# Mutations at the interface of a nanobody and a *Digenea* F5/8 type C domain-containing protein

The target is an F5/8 type C domain-containing protein from *Digenea*, possibly represented here by a single domain.

Target sequence: MVLEIDRTTVSSVLNRDIKQFGKAHLFDGNPETCWSSDSGSPQWIHISLKSPECINAIRIQFQGGFSGLDTTLEAWNDNEFVGRGKDAKATVELFPKDTNVLQTLPVSLSEPFLHYRIVFHSTTDFYGRVIVYQLSLQQS

Starting nanobody, numbered sequentially along the chain: EVQLVESGGGVVQPGGSLRLSCVASRIDFSLIQMAWYRQTPGNQRDWLATIDPFGRTKYADSVKGRFTVSRDNAKNTVYLQMNSLRPEDTALYYCRDNTRMYWGQGTLVTVSS

The predicted pose of the binder on its target:
């Protein structure tokens, strides 16, 4: 079954140009479009699912030179109204490579979660920006 | 708006060297992070090297030790010195303004015997 996303939010969009660089490009299947963050750290992507699902991997494609470096995945369930990334039920480290290639990042989580947040605490860009062409969560 | 024009591409034998140039206009070049990318047919552009306004550099593993990025702010120009070229370095090479996200037009490098 395909994961059903309820909502996606992102930390920032370059120059607030949602049409050119906005979050919709994470999932549009268009390899020429991307989400581009603004400068600064941290940057993040928050995905809320329609129902709790267990995932075992994240597939992500960066623009080389704008990849996550110190990167974590936070996960929690409903009723976490304040979006408490610091109070996440689970946190795991991700180890992306700085490349344009679509990567599969393994995730060691044993239970389903409603919310997943990828946090780029630092990036390979000198100014902390991140650029993502594609993103998907792989169901266990 | 930014205009970026690459030059210096051509045909070179394996083991040879080329120096690419990219001239930028309509920007305060001294404040701009510049980068080099390359593209083969059917693939997205691969990042190669970045140089920031302070001269700090980063390189992709595939080119580290063989390629050197540099800049001359008086000439609004960024360079890519490519040494020990291999057939797999054959590609269309682009410079990019990584502050404003503008691409150049590209210059072709062919490495063949």
């Amino acid at each position: 079954m395909v994961l059903e996303i309820d909502r996606t939010t992102v930390s920032s969009v370059l120059n607030r140009d949602i049409k050119q660089f906005g979050k919709a490009h994470l999932f549009d299947g268009n390899p020429e479009t991307c989400w581009s963050s603004d400068s600064g750290s941290p940057q993040w992507i928050h995905i809320s699912l329609k129902s709790p699902e267990c995932i075992n991997a994240i597939r992500i494609q960066f623009q080389g030179g704008f990849s996550g470096l110190d990167t974590t995945l936070e996960a929690w369930n409903d009723n976490e109204f304040v979006g408490r990334g610091k109070d996440a039920k689970a946190t795991v480290e991700l180890f992306p490579k700085d490349t344009n290639v679509l990567q599969t990042l393994p995730v060691s989580l044993s239970e389903p979660f409603l919310h997943y947040r990828i946090v780029f605490h630092s990036t390979t860009d000198f100014y902390g920006r991140v650029i993502v062409y594609q993103l998907s969560l792989q169901q266990s | 708006e930014v205009q970026l024009v690459e030059s210096g591409g051509g045909v070179v034998q394996p083991g040879g060297s080329l120096r690419l140039s990219c001239v930028a206009s309509r920007i305060d070049f001294s404040l701009i992070q510049m980068a080099w990318y390359r593209q083969t047919p059917g693939n997205q552009r691969d990042w190669l090297a970045t140089i920031d306004p302070f001269g700090r550099t980063k390189y992709a593993d595939s080119v580290k030790g063989r390629f050197t990025v540099s800049r001359d702010n008086a000439k609004n120009t960024v360079y890519l010195q490519m040494n020990s070229l291999r057939p797999e370095d054959t590609a269309l090479y682009y410079c990019r303004d990584n502050t404003r996200m503008y691409w150049g037009q590209g210059t072709l490098v062919t490495v063949s015997s």

All structures and binding effects described here are computed, not measured.

## CDR2 and its surroundings

With the R56N mutation, predicted binding suffers. In the parent, Arg56 of the binder's CDR2 lies against target Phe126, whereas the mutant cannot be placed on the target with confidence. Asparagine may be too short to cover the aromatic ring as arginine does.

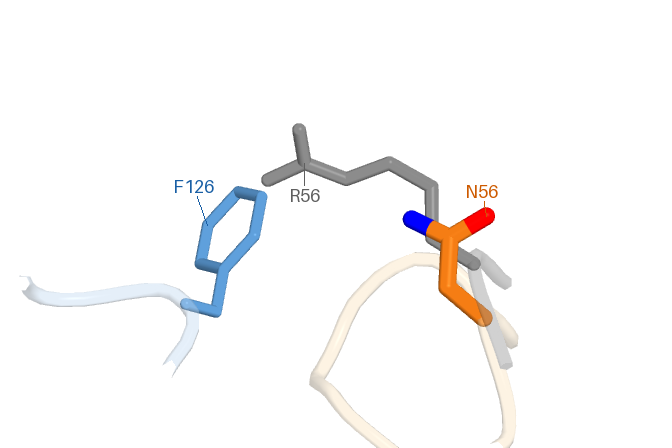
R56N beside target Phe126, with the old side chain in gray, the new one in orange and target residues in blue. Throughout, dashed lines are the polar contacts of just the one model drawn; the discussion ignores those that don't recur across predictions.

In the K58M mutant, predicted recognition of the target is poorer. Binder Lys58 hydrogen-bonds to the backbone of target Thr124 and rests on Phe126. The mutant has no reliable pose, but methionine offers similar length without a donor group, which suggests that nonpolar contact alone is insufficient here.

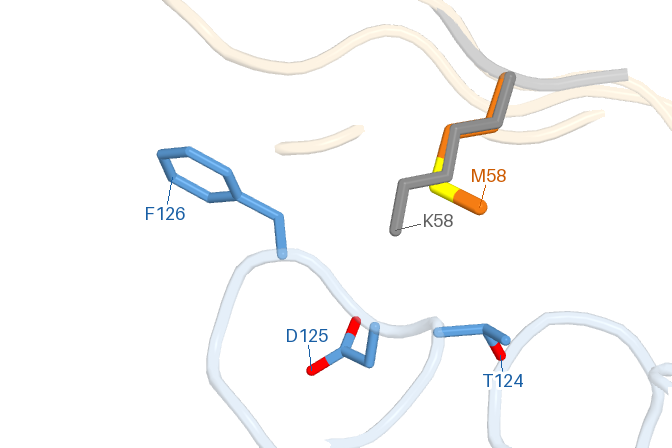
K58M with target Thr124, Asp125 and Phe126.

Together, D52F, P53L and N98H are predicted to reduce affinity sharply. In the parent's CDR2, Asp52 contacts target Phe126 and Pro53 grazes Tyr127. In its CDR3, Asn98 lies on target Phe66 and forms a backbone hydrogen bond with Arg129. No dependable complex emerges for the mutant, and the loss cannot be assigned to any one mutation.

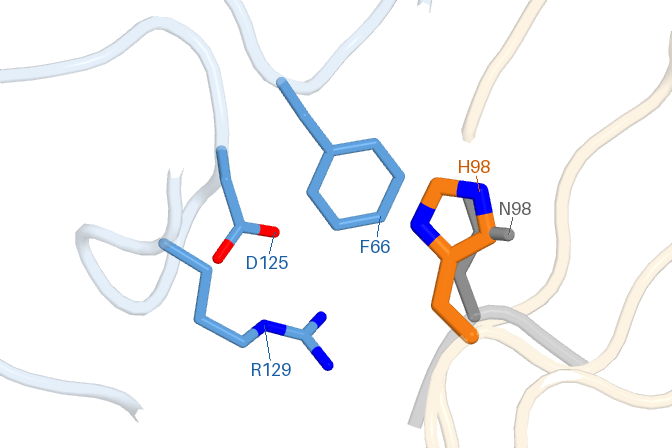
N98H laid onto the parent's pose, with target Phe66, Asp125 and Arg129.

For the K58R mutant, modelled binding is stronger than that of the parent. Arginine retains the hydrogen bond to the target's Thr124 backbone and the contact with Phe126, and now also packs against Thr124. Its broad guanidinium group plausibly supplies extra surface while keeping the donor capacity that methionine lacks. This mutant becomes the parent.

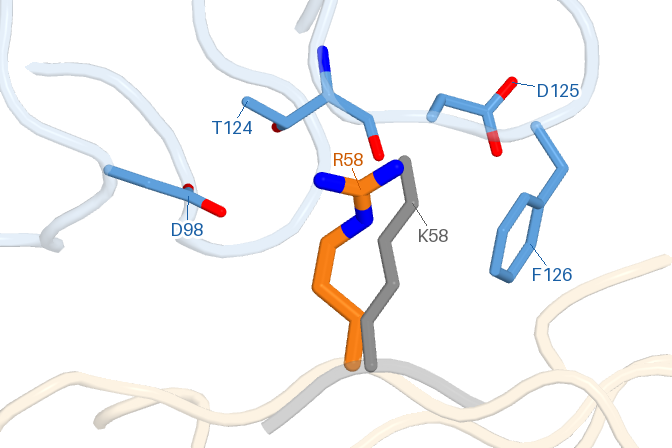
K58R with target Asp98, Thr124, Asp125 and Phe126.

## CDR3 and CDR1

The mutant combining R58K, N98Q and M101G is expected to bind far worse. Its placement is uncertain. The reversion undoes the preceding gain, while glycine removes the binder's Met101 side chain from a hydrophobic patch formed by target Leu14, Phe66 and Ile131. Both could contribute, as could the longer amide at binder position 98.

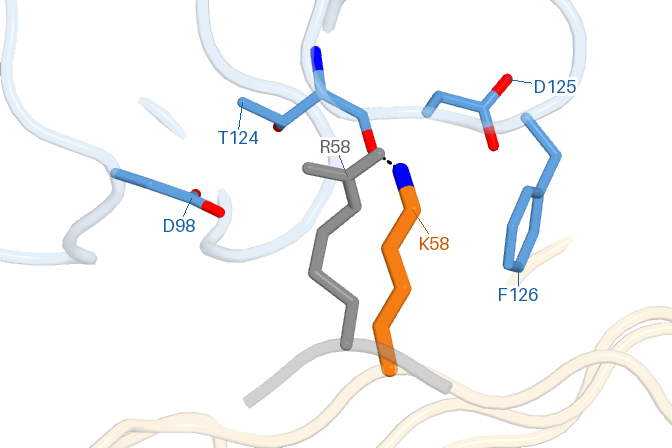
R58K with target Asp98, Thr124, Asp125 and Phe126.

With Q33E, predicted binding suffers severely. Gln33 in the binder's CDR1 hydrogen-bonds to target Asp125 in the starting design, although in the current parent it only brushes Asp125, Phe126, Tyr127 and Arg129. The mutant yields no trustworthy pose. Such light contacts hardly explain so large a loss, but repulsion between the new carboxylate and Asp125 might.

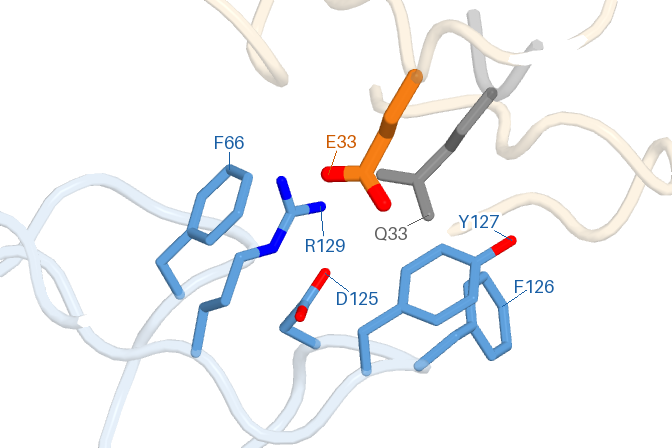
Q33E with target Phe66, Asp125, Phe126, Tyr127 and Arg129.

In the T99D mutant, predicted recognition is better. Thr99 in the binder's CDR3 makes only slight contact with target Arg129, and aspartate is similarly peripheral, skimming Arg129 and Tyr127. Elsewhere, binder Arg58 gains a salt bridge to target Asp98. A negative charge near Arg129 may be favorable, though the local contacts do not establish this. T99D is carried forward alongside K58R.

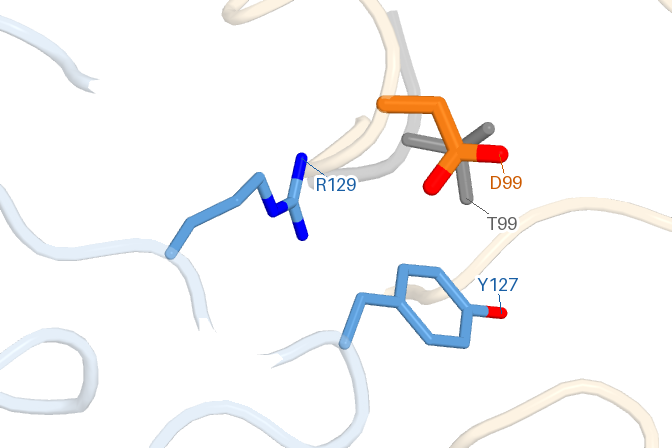
T99D with target Tyr127 and Arg129.

The combination of D28N, N98Q and M101F lowers computed affinity. Binder position 28 has no persistent target contact before or after, and Gln98 reproduces the asparagine's contacts. Phe101 reaches target Leu14 and Phe66 but not Ile131. Binder Asp99 gains a salt bridge to target Arg129, while the hydrogen bond from binder Tyr37 to target Gln63 and the bridge from binder Arg58 to target Asp98 disappear. The exchange appears unfavorable overall.

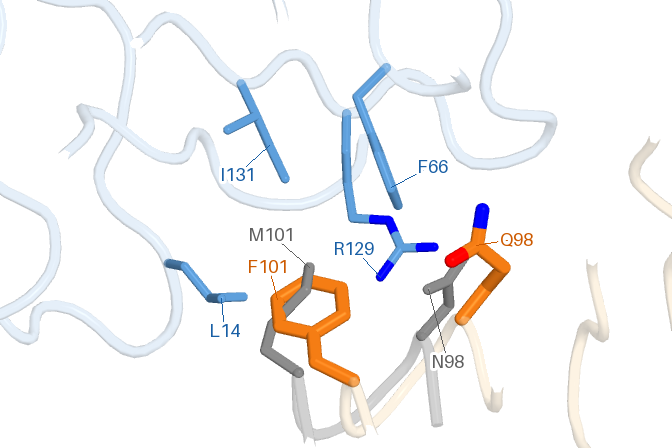
M101F and N98Q with target Leu14, Phe66, Arg129 and Ile131.

For the mutant carrying I32T, N98Q and M101F, modelled binding is weaker than the parent's. Neither residue at binder position 32 engages the target steadily, and Gln98 preserves the existing contacts. Phe101 touches only Phe66 of the target's hydrophobic patch, and binder Arg58 loses its salt bridge. These losses may matter, but the mutations' separate effects are unresolved.

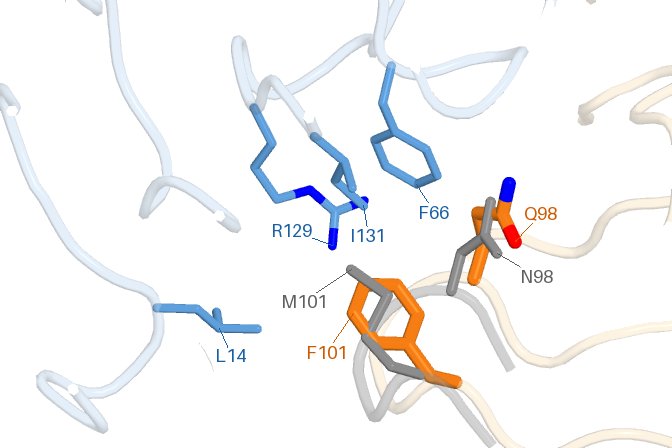
M101F and N98Q, in the mutant also carrying I32T, with target Leu14, Phe66, Arg129 and Ile131.

The N98Q single mutant is predicted to bind worse. Glutamine keeps both the packing on target Phe66 and the backbone hydrogen bond with Arg129, and binder Asp99 even gains a salt bridge to Arg129. The contacts therefore do not explain the decline, and an added ion pair is evidently no guarantee of improvement.

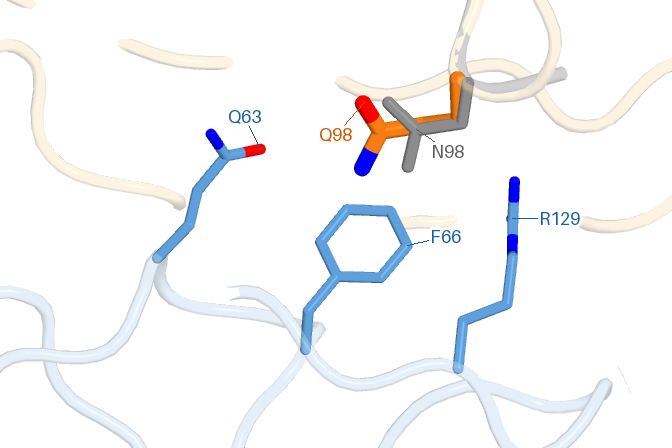
N98Q with target Gln63, Phe66 and Arg129.

## CDR2 at the target's Phe126 loop

With R56K, predicted binding suffers. Lysine preserves the binder's positive charge and still lies against target Phe126. Since asparagine also falls short here, arginine's flat guanidinium may suit the ring better than either replacement, although the contacts themselves show no difference.

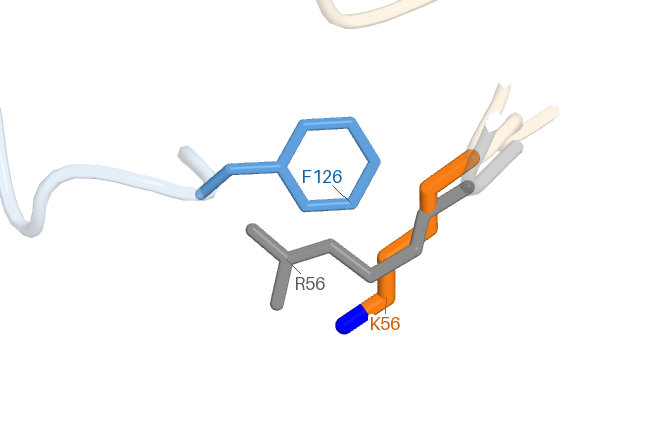
R56K beside target Phe126.

In the D52K mutant, predicted recognition is much poorer. Binder Asp52 sits against target Phe126, and the lysine mutant has no well-defined binding mode. A long cationic side chain may be hard to accommodate in a loop that already carries Arg56 and Arg58.

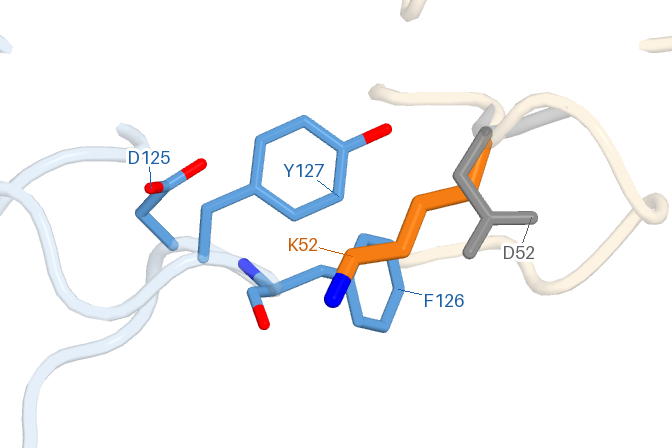
D52K laid onto the parent's pose, with target Asp125, Phe126 and Tyr127.

T57N is predicted to be roughly neutral for affinity. Threonine and asparagine at this binder position both make only glancing contact with target Phe126, consistent with a site that tolerates either small polar residue. The parent is retained.

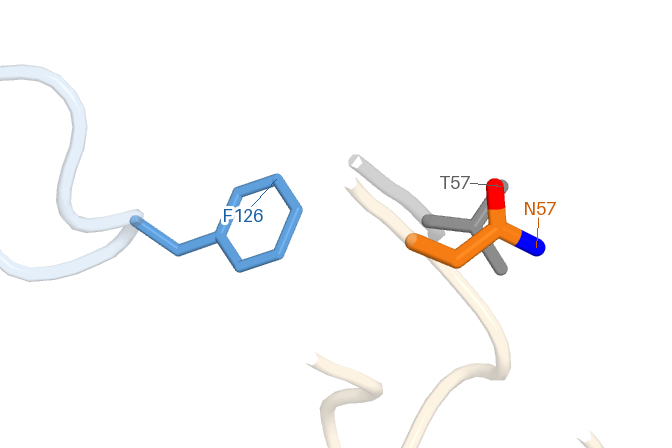
T57N beside target Phe126.

## The CDR loops and the target's Phe66 patch

For the mutant with L31F, N98Q and M101F, modelled binding is weaker than that of the parent. Binder position 31 has no lasting target contact with either side chain. Gln98 keeps its predecessor's interactions, and Phe101 covers target Leu14, Phe66 and Ile131 as methionine does. The contacts leave the decline unexplained, though N98Q alone is also unfavorable.

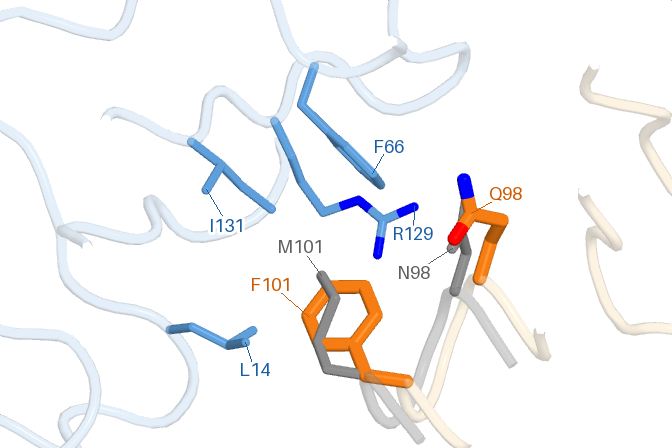
M101F and N98Q, in the mutant also carrying L31F, with target Leu14, Phe66, Arg129 and Ile131.

The mutant combining D52Y, N98Q and M101F is expected to bind better. Like the aspartate, binder Tyr52 packs on target Phe126, but it also hydrogen-bonds to the Thr124 backbone. Binder Arg58 gives up its own bond to that backbone, Arg56 leaves Phe126, and Tyr37 loses its bond to target Gln63. CDR1 becomes more involved: Leu31 forms a backbone hydrogen bond with target Tyr127, and Gln33 packs on Phe126 and bonds to its backbone. In CDR3, Gln98 keeps the earlier contacts, while Phe101 holds target Phe66 and Ile131 but not Leu14.

The same CDR3 pair fares worse with each of its CDR1 partners, which makes tyrosine's combination of ring and hydroxyl a plausible explanation. D52Y is not tested alone, however, so the gain belongs to the set. All three mutations pass into the new parent.

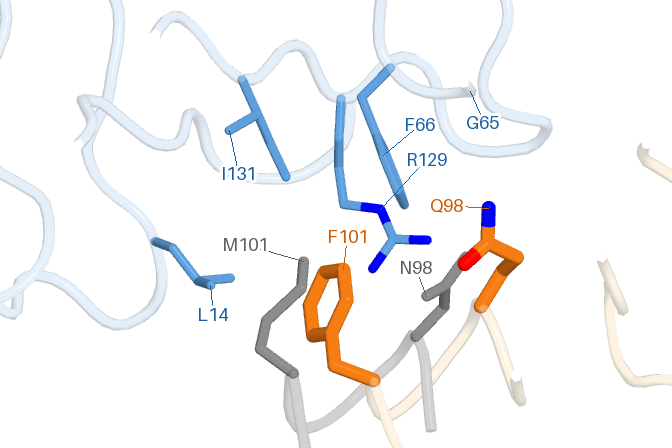
M101F and N98Q, in the mutant also carrying D52Y, with target Leu14, Gly65, Phe66, Arg129 and Ile131.

With F101E, predicted binding suffers greatly. Binder Phe101 rests on target Phe66 and Ile131, and the mutant cannot be positioned reliably. Placing a carboxylate against this nonpolar surface would cost hydration while sacrificing hydrophobic contact.

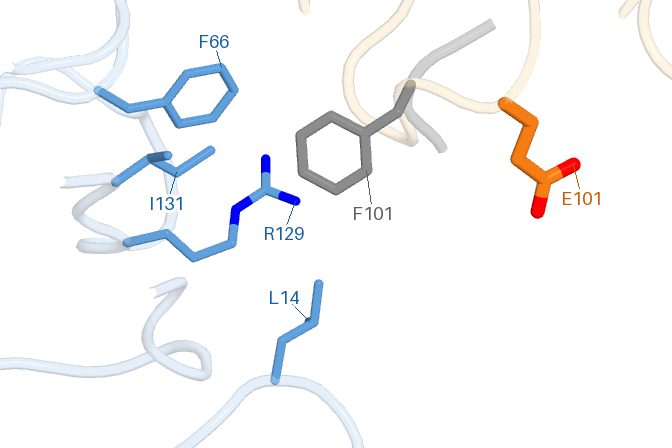
F101E laid onto the parent's pose, with target Leu14, Phe66, Arg129 and Ile131.

In the Q33E mutant of this parent, predicted recognition is far poorer. Binder Gln33 now hydrogen-bonds to target Asp125 and the Phe126 backbone, besides packing on Phe126. The mutant again lacks a credible pose. Glutamate has nearly the same shape but loses the amide donor and brings a like charge to Asp125, which could explain the result in both backgrounds.

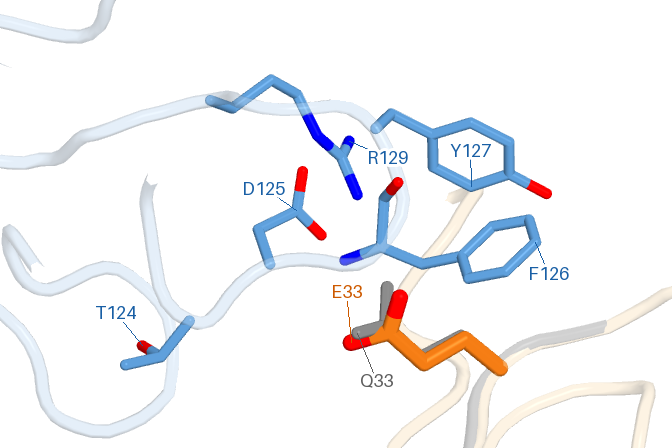
Q33E laid onto the parent's pose, with target Thr124, Asp125, Phe126, Tyr127 and Arg129.

R96L is predicted to reduce affinity sharply. Arg96, at the base of the binder's CDR3, hydrogen-bonds to target Gln63, which a leucine side chain cannot do. With no convincing model of the mutant complex, loss of this bond cannot be distinguished from a change in loop support.

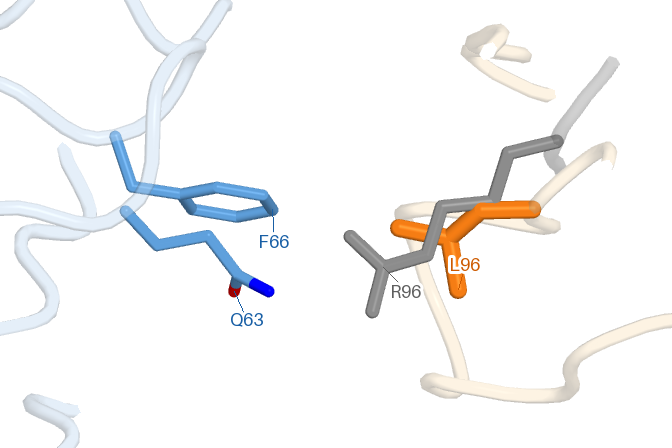
R96L with target Gln63 and Phe66.

## The resulting interface

The best design carries D52Y, K58R, N98Q, T99D and M101F. Its predicted binding is far better than that of the starting nanobody, and its interface is modelled with confidence.

Final sequence: EVQLVESGGGVVQPGGSLRLSCVASRIDFSLIQMAWYRQTPGNQRDWLATIYPFGRTRYADSVKGRFTVSRDNAKNTVYLQMNSLRPEDTALYYCRDQDRFYWGQGTLVTVSS

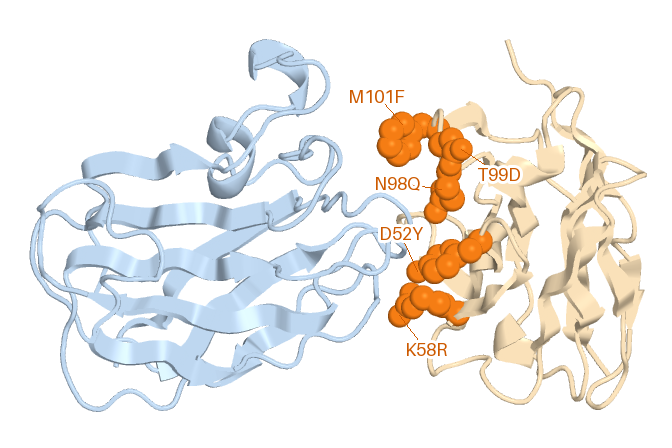
The final complex, with the target in pale blue, the binder in pale orange and side chains that differ from the start as orange spheres.

Along the target's Thr124–Tyr127 loop, the predictions favor residues that both pack and hydrogen-bond: a neutral amide at binder position 33 and, within the combination tested, tyrosine at 52. Arginine is preferred at 58, where it finally rests on Thr124 and pairs with target Asp98. It is also preferred at 56, although that comparison predates its departure from Phe126.

Around target Phe66 and Ile131, the models favor a large hydrophobic residue, methionine or phenylalanine, at binder position 101. They also favor Asp99 near target Tyr127 and Arg129, and Arg96 facing Gln63. Binder Gln98 packs on Phe66 but is an improvement only as part of its set. The unmutated framework completes the modelled interface: Tyr37 and Trp47 meet the target around Gly64, Gln44 bonds to Pro31 and Gln61, Arg45 bonds to Asn100, and Asp61 pairs with Lys97.

The predictions argue against glutamate at binder positions 33 and 101, lysine at 52, lysine or asparagine at 56, and nonpolar replacements for the hydrogen-bond donors at 58 and 96.